Reading a nanobody interface on ECT2

The starting design is a nanobody modelled against the BRCT domain of mouse ECT2, with CDR2 lying along one stretch of target backbone and CDR1 and CDR3 reaching a neighbouring helix.

Target: MLNLVLCFTGFRKKEELVKLVTLVHHMGGVIRKECNSKVTHLVANCTQGEKFRVAVSLGTPIMKPEWIYKAWERRNEQCFCAAVD

Starting nanobody: QVQLVESGGGLVQAGGSLRLSCAASGRTSSLYATGWFRQAPGKEREIVGAISEYYINPYYADSVRGRVTISRDYAQNTVYLQMNSLKPEDTAVYYCAAGTSAYLGGPRYESYYDYWGQGTQVTVSS

Modelled complex:
């Protein structure tokens, strides 16, 4: 997740959000609380709200939480070895 | 191994509509995302949009947003690009591309995609 700046919306359960944030940090991503032009991806657990509308307006890719879990599952394919290929 | 075949290109008048198809075959279960790209004469190839089971909505480039729709038929392993209100500027070779998500960059980068079709010509006349 290098060079990725993520924003989250629609997460009611703090435990789930903490897990996702932890995984993103381990993969080298950056997280911001506001959804603006600096955000590369919005991770959404709902299709409502100000952040969702801002992302639609800006054309920001909007991802399901499963995206992060899948990236974590396959992290060995994406890690440190890419530079040597 | 994944093979991608585009179809549905052709000649259409400005203001018209066209639907492109991208049929995938082979080991398609490893695919993470499918993207549509286009290349006009004398220009670099550019993203049109992308779809994935992990996107809430398909991604669309600013230049086409509001005029195109990407959808998927999982049973036929086919991704569609519906283009409406076509303009002469939309004239290009359209490519279907698919990635296995070995790299989690944004959907607009060609390096995200491992497999490419041969392309289908779309010509929009005035």
């Amino acid at each position: 997740m290098l060079n990725l700046v993520l924003c989250f919306t629609g997460f009611r359960k703090k435990e789930e959000l903490v897990k996702l944030v932890t995984l993103v940090h381990h993969m080298g991503g950056v997280i911001r609380k506001e959804c603006n032009s600096k955000v590369t991806h919005l991770v959404a657990n709902c299709t409502q709200g100000e952040k969702f509308r801002v992302a639609v307006s800006l054309g920001t890719p909007i991802m399901k939480p499963e995206w992060i879990y899948k990236a974590w599952e396959r992290r060995n394919e994406q890690c440190f070895c890419a530079a040597v290929d | 191994q994944v093979q991608l075949v585009e179809s549905g290109g052709g000649l259409v008048q400005a203001g018209g509509s066209l639907r492109l198809s991208c049929a995938a075959s082979g080991r398609t279960s490893s695919l993470y995302a499918t993207g549509w790209f286009r290349q006009a004469p004398g220009k670099e190839r550019e993203i049109v949009g992308a779809i994935s089971e992990y996107y809430i909505n398909p991604y669309y480039a600013d230049s086409v947003r509001g005029r195109v729709t990407i959808s998927r038929d999982y049973a036929q392993n086919t991704v569609y690009l519906q283009m409406n209100s076509l303009k002469p500027e939309d004239t290009a070779v359209y490519y279907c591309a698919a990635g296995t998500s070995a790299y989690l960059g944004g959907p607009r980068y060609e390096s995200y995609y491992d497999y490419w079709g041969q392309g289908t010509q779309v010509t929009v006349s005035s």

Numbering is sequential along each chain. All structures and outcomes here come from computation, and real binding may differ. Each variant is compared with the template, the best design so far. Mutated residues belong to the nanobody, and the residues they contact belong to the target.

What does I56->V/Y59->S do in CDR2? I56 lies against target F52, I62, M63 and K64, pairing backbones with I62, while Y59 rests on P61.

Prediction: The variant binds more weakly and cannot be placed reliably. Both side chains shrink, which may sacrifice nonpolar contact.

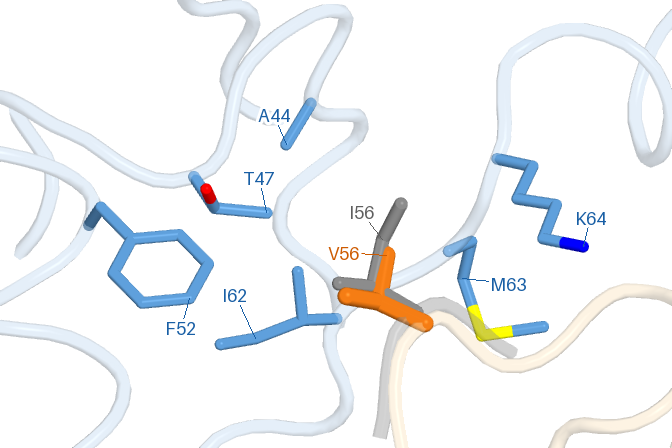
I56->V near target F52, I62 and K64, with the old side chain gray, the new one orange and target residues blue. Only one of the repeated predictions is pictured each time, with dashes for its possible hydrogen bonds; the text follows the consensus of the predictions, so the two can differ.

How does Y54->R/Y55->D/N57->D fare? Y54 pairs backbones with target K64 and covers E66, W67 and K70. Y55 touches M63, and N57 grazes F52 and I62.

Prediction: It ranks lower, with no dependable pose. Charges may suit this largely nonpolar patch poorly.

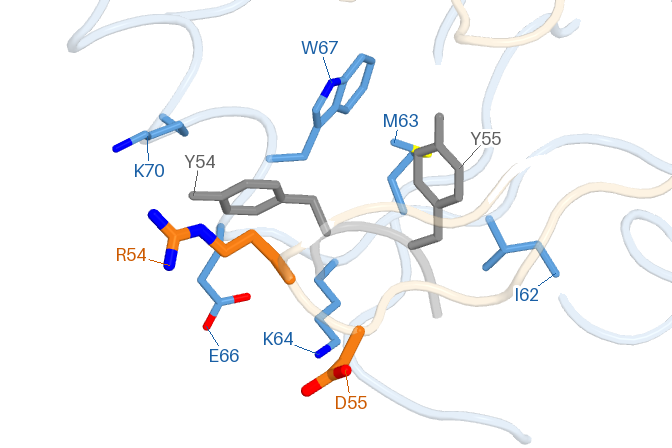
Y54->R/Y55->D beside target M63, W67 and K70.

What about Y32->G/Y54->R? In CDR1, Y32 hydrogen-bonds to the backbone of target W67 and, like Y54, leans on W67 and K70.

Prediction: Binding is impaired and the placement uncertain, perhaps because both rings leave the helix.

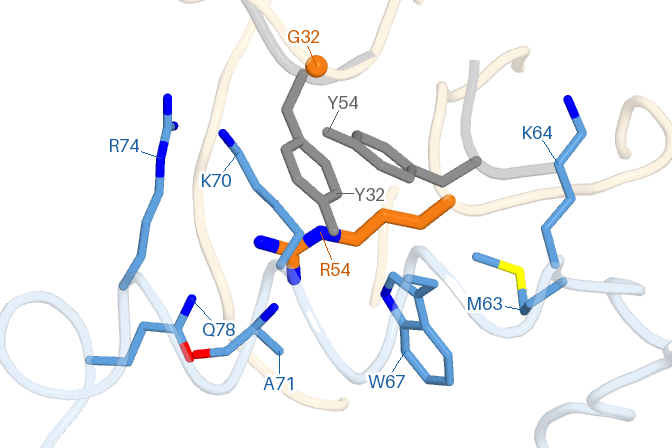
Y32->G/Y54->R by target W67 and K70.

Where does I56->Q/T100->D/S101->N lead? I56 sits against target I62. In CDR3, the T100 backbone bonds to R74, and S101 brushes Q78.

Prediction: The variant ranks lower and finds no clear position. A polar side chain at 56 is one possible cause.

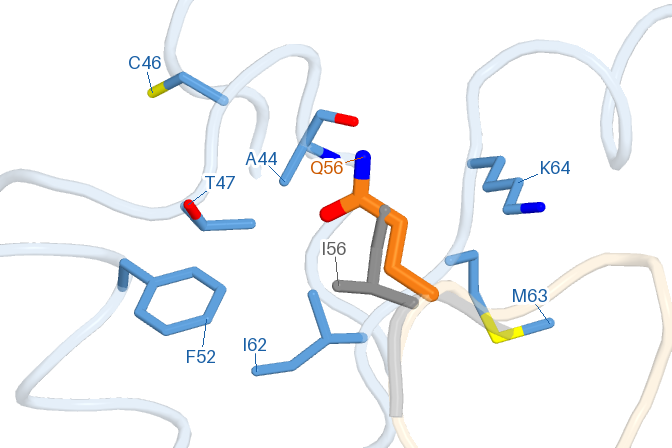
I56->Q near target F52, I62 and M63.

What follows from Y54->H/I56->Y/G99->A? Y54 and I56 both pair with target backbone, whereas G99 has no lasting partner.

Prediction: Binding is weaker, with no trustworthy pose. Tyrosine may be too bulky at 56, though it is not tested alone.

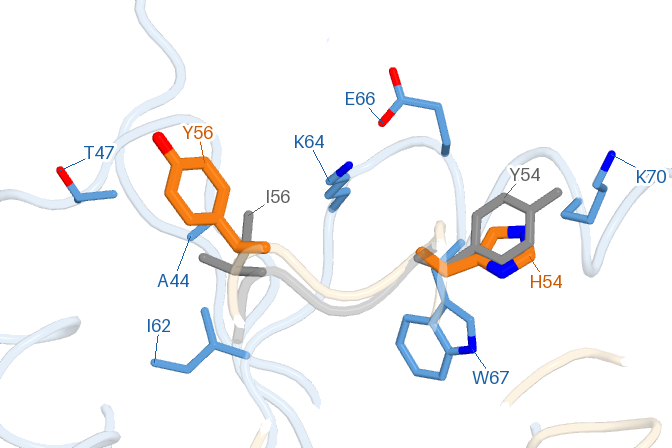
Y54->H/I56->Y alongside target I62, K64 and W67.

And Y54->A/Y59->L/S101->E? The tyrosines contact the target helix and P61 respectively, and S101 is just within reach of Q78.

Prediction: This ranks lower and leaves the pose unresolved. Alanine probably cannot cover the helix as a ring does.

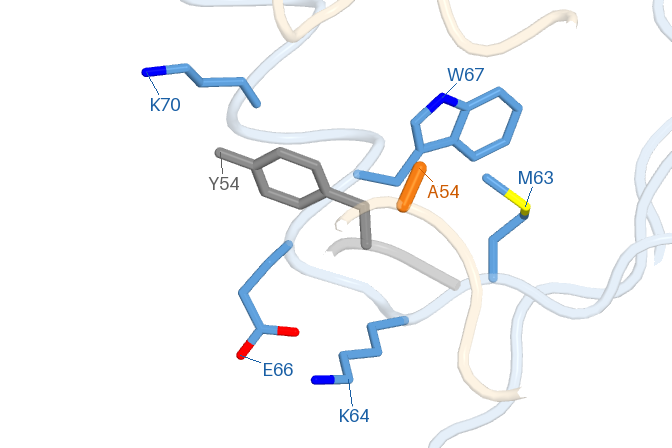
Y54->A facing target E66, W67 and K70.

What happens with A102->L/L104->H in CDR3? A102 only skims target Q78, and L104 rests against M1 and A71.

Prediction: The variant binds more tightly and becomes the template. The pose shifts, and L102 meets K70, A71 and R74 while its backbone bonds to W67. H104 has no stable partner. Y32 gains a hydrogen bond to R74, T100 loses its own, and Y59 leaves P61. Leucine plausibly helps by covering alanine and the nonpolar stems of lysine and arginine.

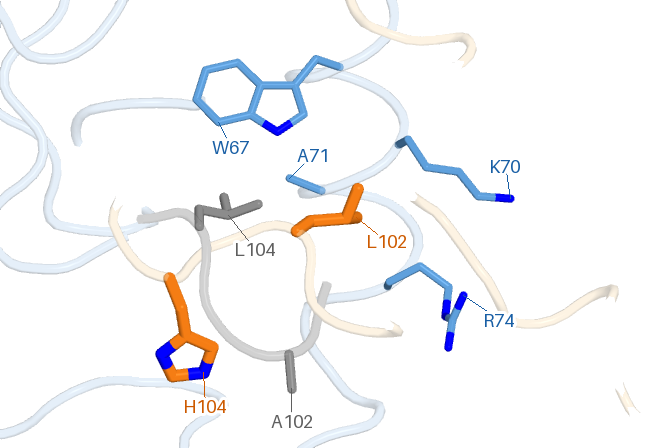
A102->L/L104->H with target W67, K70, A71 and R74.

How does Y32->F/L102->M compare? Y32 now touches target K70 and R74, hydrogen-bonding to the latter, and L102 lies on the same helix.

Prediction: It ranks about level, so the template stays. F32 moves to W67, and M102 keeps K70, A71 and the backbone bond. Their contacts with R74 seem dispensable in this pairing.

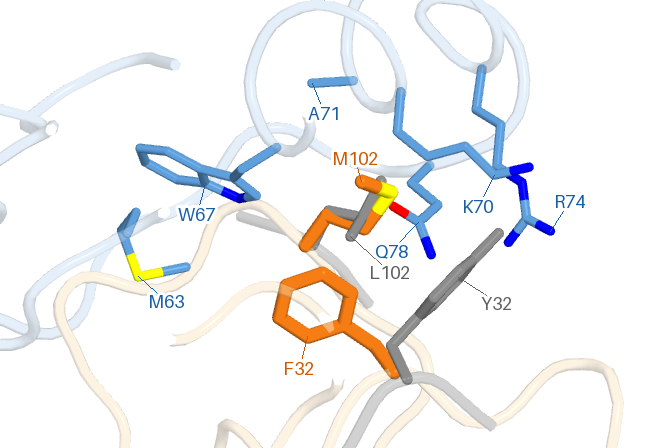
Y32->F/L102->M around target W67, K70 and R74.

What comes of Y54->W/L102->Y/Y103->R? Y54 and L102 share the helix. Y103 contacts target M1, A71 and Q78 and bonds to the A71 backbone.

Prediction: Binding is much weaker. W54 keeps the old contacts, but the pose shifts, Y102 lacks the bond to W67, and R103 merely grazes V84. Y32 leaves K70 and P107 leaves P61. These losses apparently outweigh gains elsewhere, including a bond from Y55 to D85.

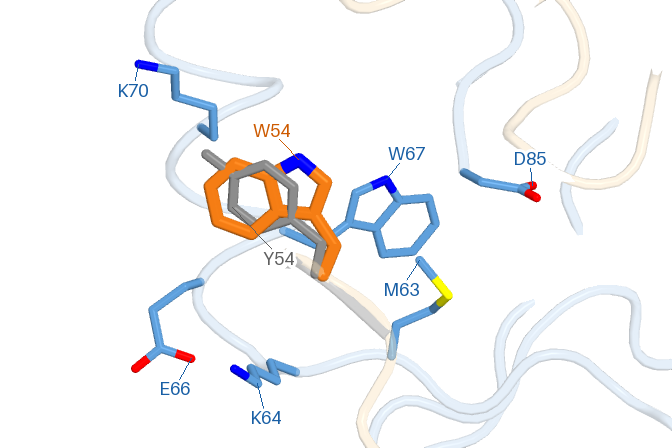
Y54->W next to target E66, W67 and K70.

How about Y32->W/Y54->W/N57->G? Both tyrosines touch target K70, and N57 brushes F52.

Prediction: The variant ranks far lower, without a credible placement. Two tryptophans may crowd the helix.

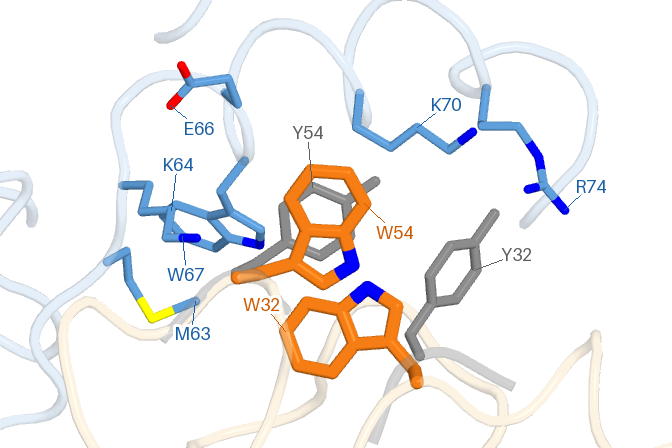
Y32->W/Y54->W near target W67, K70 and R74.

What is the effect of Y54->F/Y103->I/G105->R? Y54 covers target E66, W67 and K70, Y103 reaches M1, A71 and Q78, and G105 skims L4.

Prediction: Binding improves, making this the template. F54 keeps every contact, suggesting the hydroxyl is unnecessary. I103 settles on M1 and L4, and R105 lightly touches L4, T40 and H41. New backbone bonds run from T100 and L102 to Q78 and from H104 to H41, so a better-seated CDR3 may explain the gain.

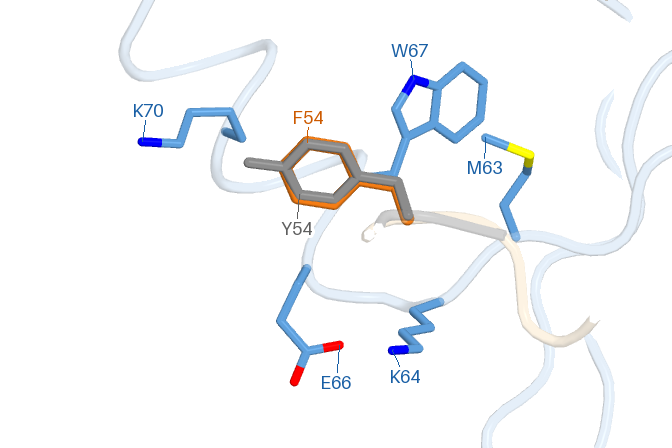
Y54->F against target E66, W67 and K70.

What does I56->Y/L102->G bring? I56 contacts target F52, I62 and K64, while L102 touches K70, A71, R74 and Q78.

Prediction: It binds far more weakly and has no reliable pose. Added bulk at 56 and the missing side chain at 102 could each disturb an anchor.

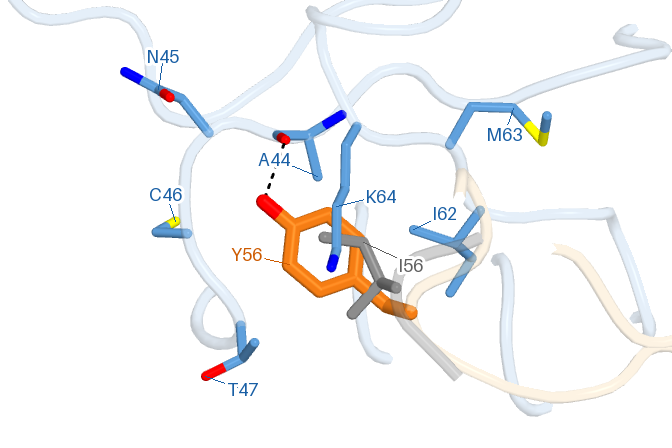
I56->Y beside target T47, I62 and K64.

Where does P58->I/I103->Y/P107->L land? P58 has no regular partner, I103 lies on target M1 and L4, and P107 on P61.

Prediction: It ranks much lower, its placement unclear. Earlier templates carried Y103, so suspicion falls on losing the prolines, which may hold the loops in shape.

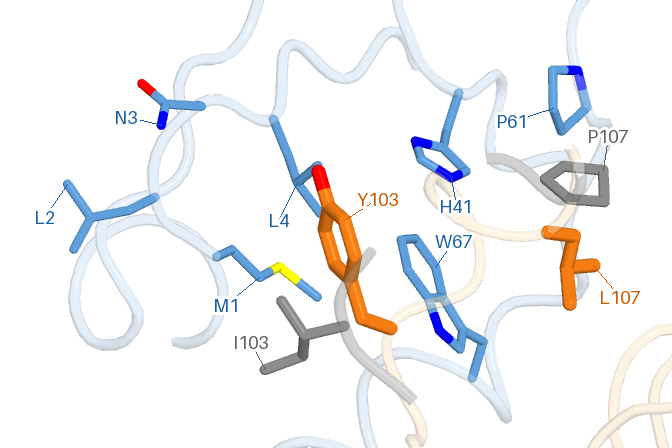
I103->Y/P107->L near target M1, L4 and P61.

What of Y32->R/F54->H/L102->E? Y32 now only brushes target K70, R74 and Q78, while F54 and L102 cover the helix.

Prediction: Binding is impaired. E102 forms a salt bridge with R74, but R32 brings a like charge close to that same arginine. H54 loses E66, and the backbone bonds to Q78 disappear. The salt bridge seems insufficient to compensate.

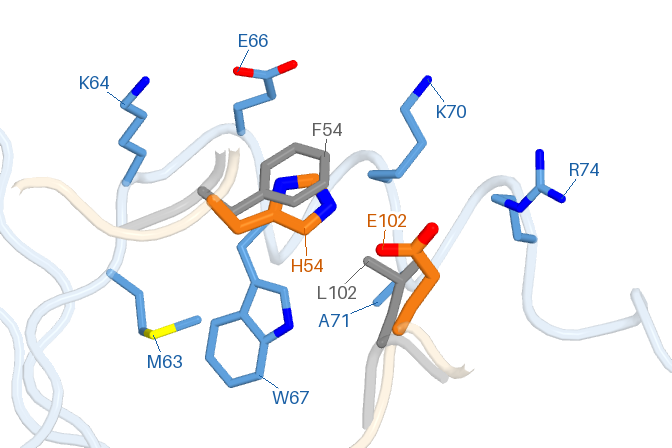
F54->H/L102->E by target W67, K70 and R74.

How does E53->T/I103->F/H104->N turn out? The backbones of E53 and H104 bond to target K64 and H41 respectively, and I103 contacts M1 and L4.

Prediction: The variant binds more weakly. T53 keeps its bond, but F103 only grazes W67 and F80, and N104 no longer bonds to H41. A looser CDR3 is the likely cost.

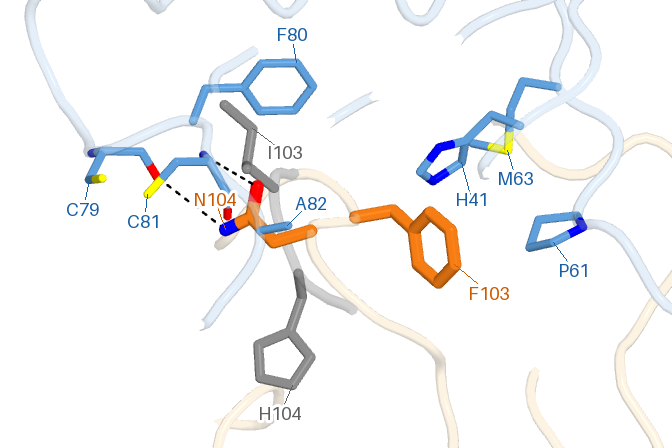
I103->F/H104->N around target H41 and F80.

What results from I56->L/G106->D? I56 touches target F52, I62 and K64, and G106 makes no sustained contact.

Prediction: It ranks lower. L56 keeps the backbone pairing but trades K64 for T47, and D106 skims P61. R105 gains T40 while I103 loses M1. Either the altered branching or the loss of a flexible glycine could be responsible.

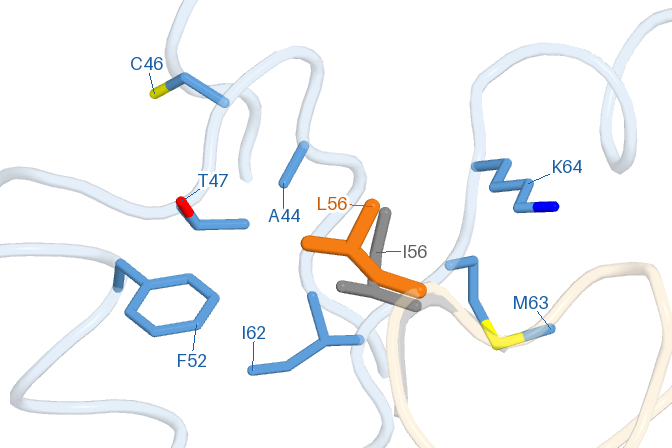
I56->L among target T47, F52 and I62.

What does A33->I/Y55->L change? A33, in CDR1, has no consistent target contact, and Y55 rests on M63.

Prediction: The variant binds more tightly and becomes the template. L55 still meets M63, and I33 stays off the target, so the contacts do not explain the gain.

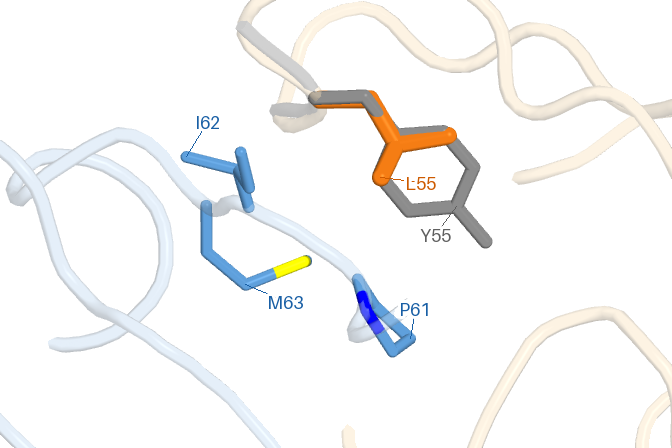
Y55->L beside target P61, I62 and M63.

This last template is the best overall, carrying A33->I/Y54->F/Y55->L/A102->L/Y103->I/L104->H/G105->R. It ranks far higher than the start, though its predicted interface is only moderately certain.

Final nanobody: QVQLVESGGGLVQAGGSLRLSCAASGRTSSLYITGWFRQAPGKEREIVGAISEFLINPYYADSVRGRVTISRDYAQNTVYLQMNSLKPEDTAVYYCAAGTSLIHRGPRYESYYDYWGQGTQVTVSS

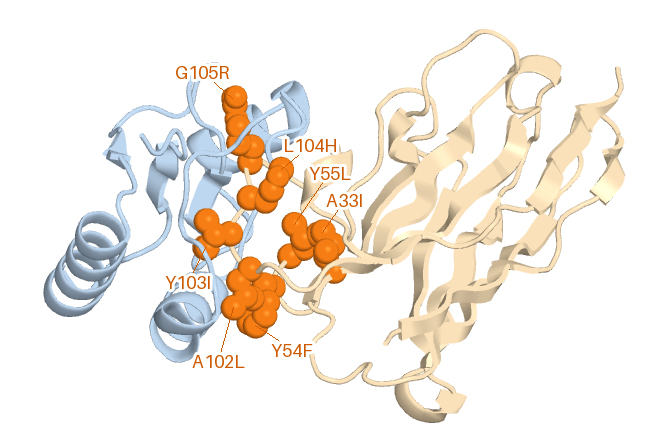
The final complex, with the target pale blue, the nanobody pale orange and side chains that differ from the start as orange spheres.

What does this target want? The predictions favor nonpolar side chains supported by backbone hydrogen bonds. In CDR2, that means a phenyl ring at 54 over target E66, W67 and K70, leucine at 55 on M63, and isoleucine at 56 against I62, with the backbone of this stretch bonded to I62 and K64.

In CDR3, they favor leucine, or perhaps methionine, at 102 against K70 and A71, isoleucine at 103 by L4, A71 and F80, and proline at 107 on P61. The backbones of T100 and L102 bond to Q78, and those of H104 and R105 to H41.

The predictions argue against charge at 54, 55 or 102, tryptophan or small residues at 54, glycine or tyrosine at 102, replacing I56, and removing the loop prolines. Every variant combines mutations, so these preferences are inferences from groups of changes.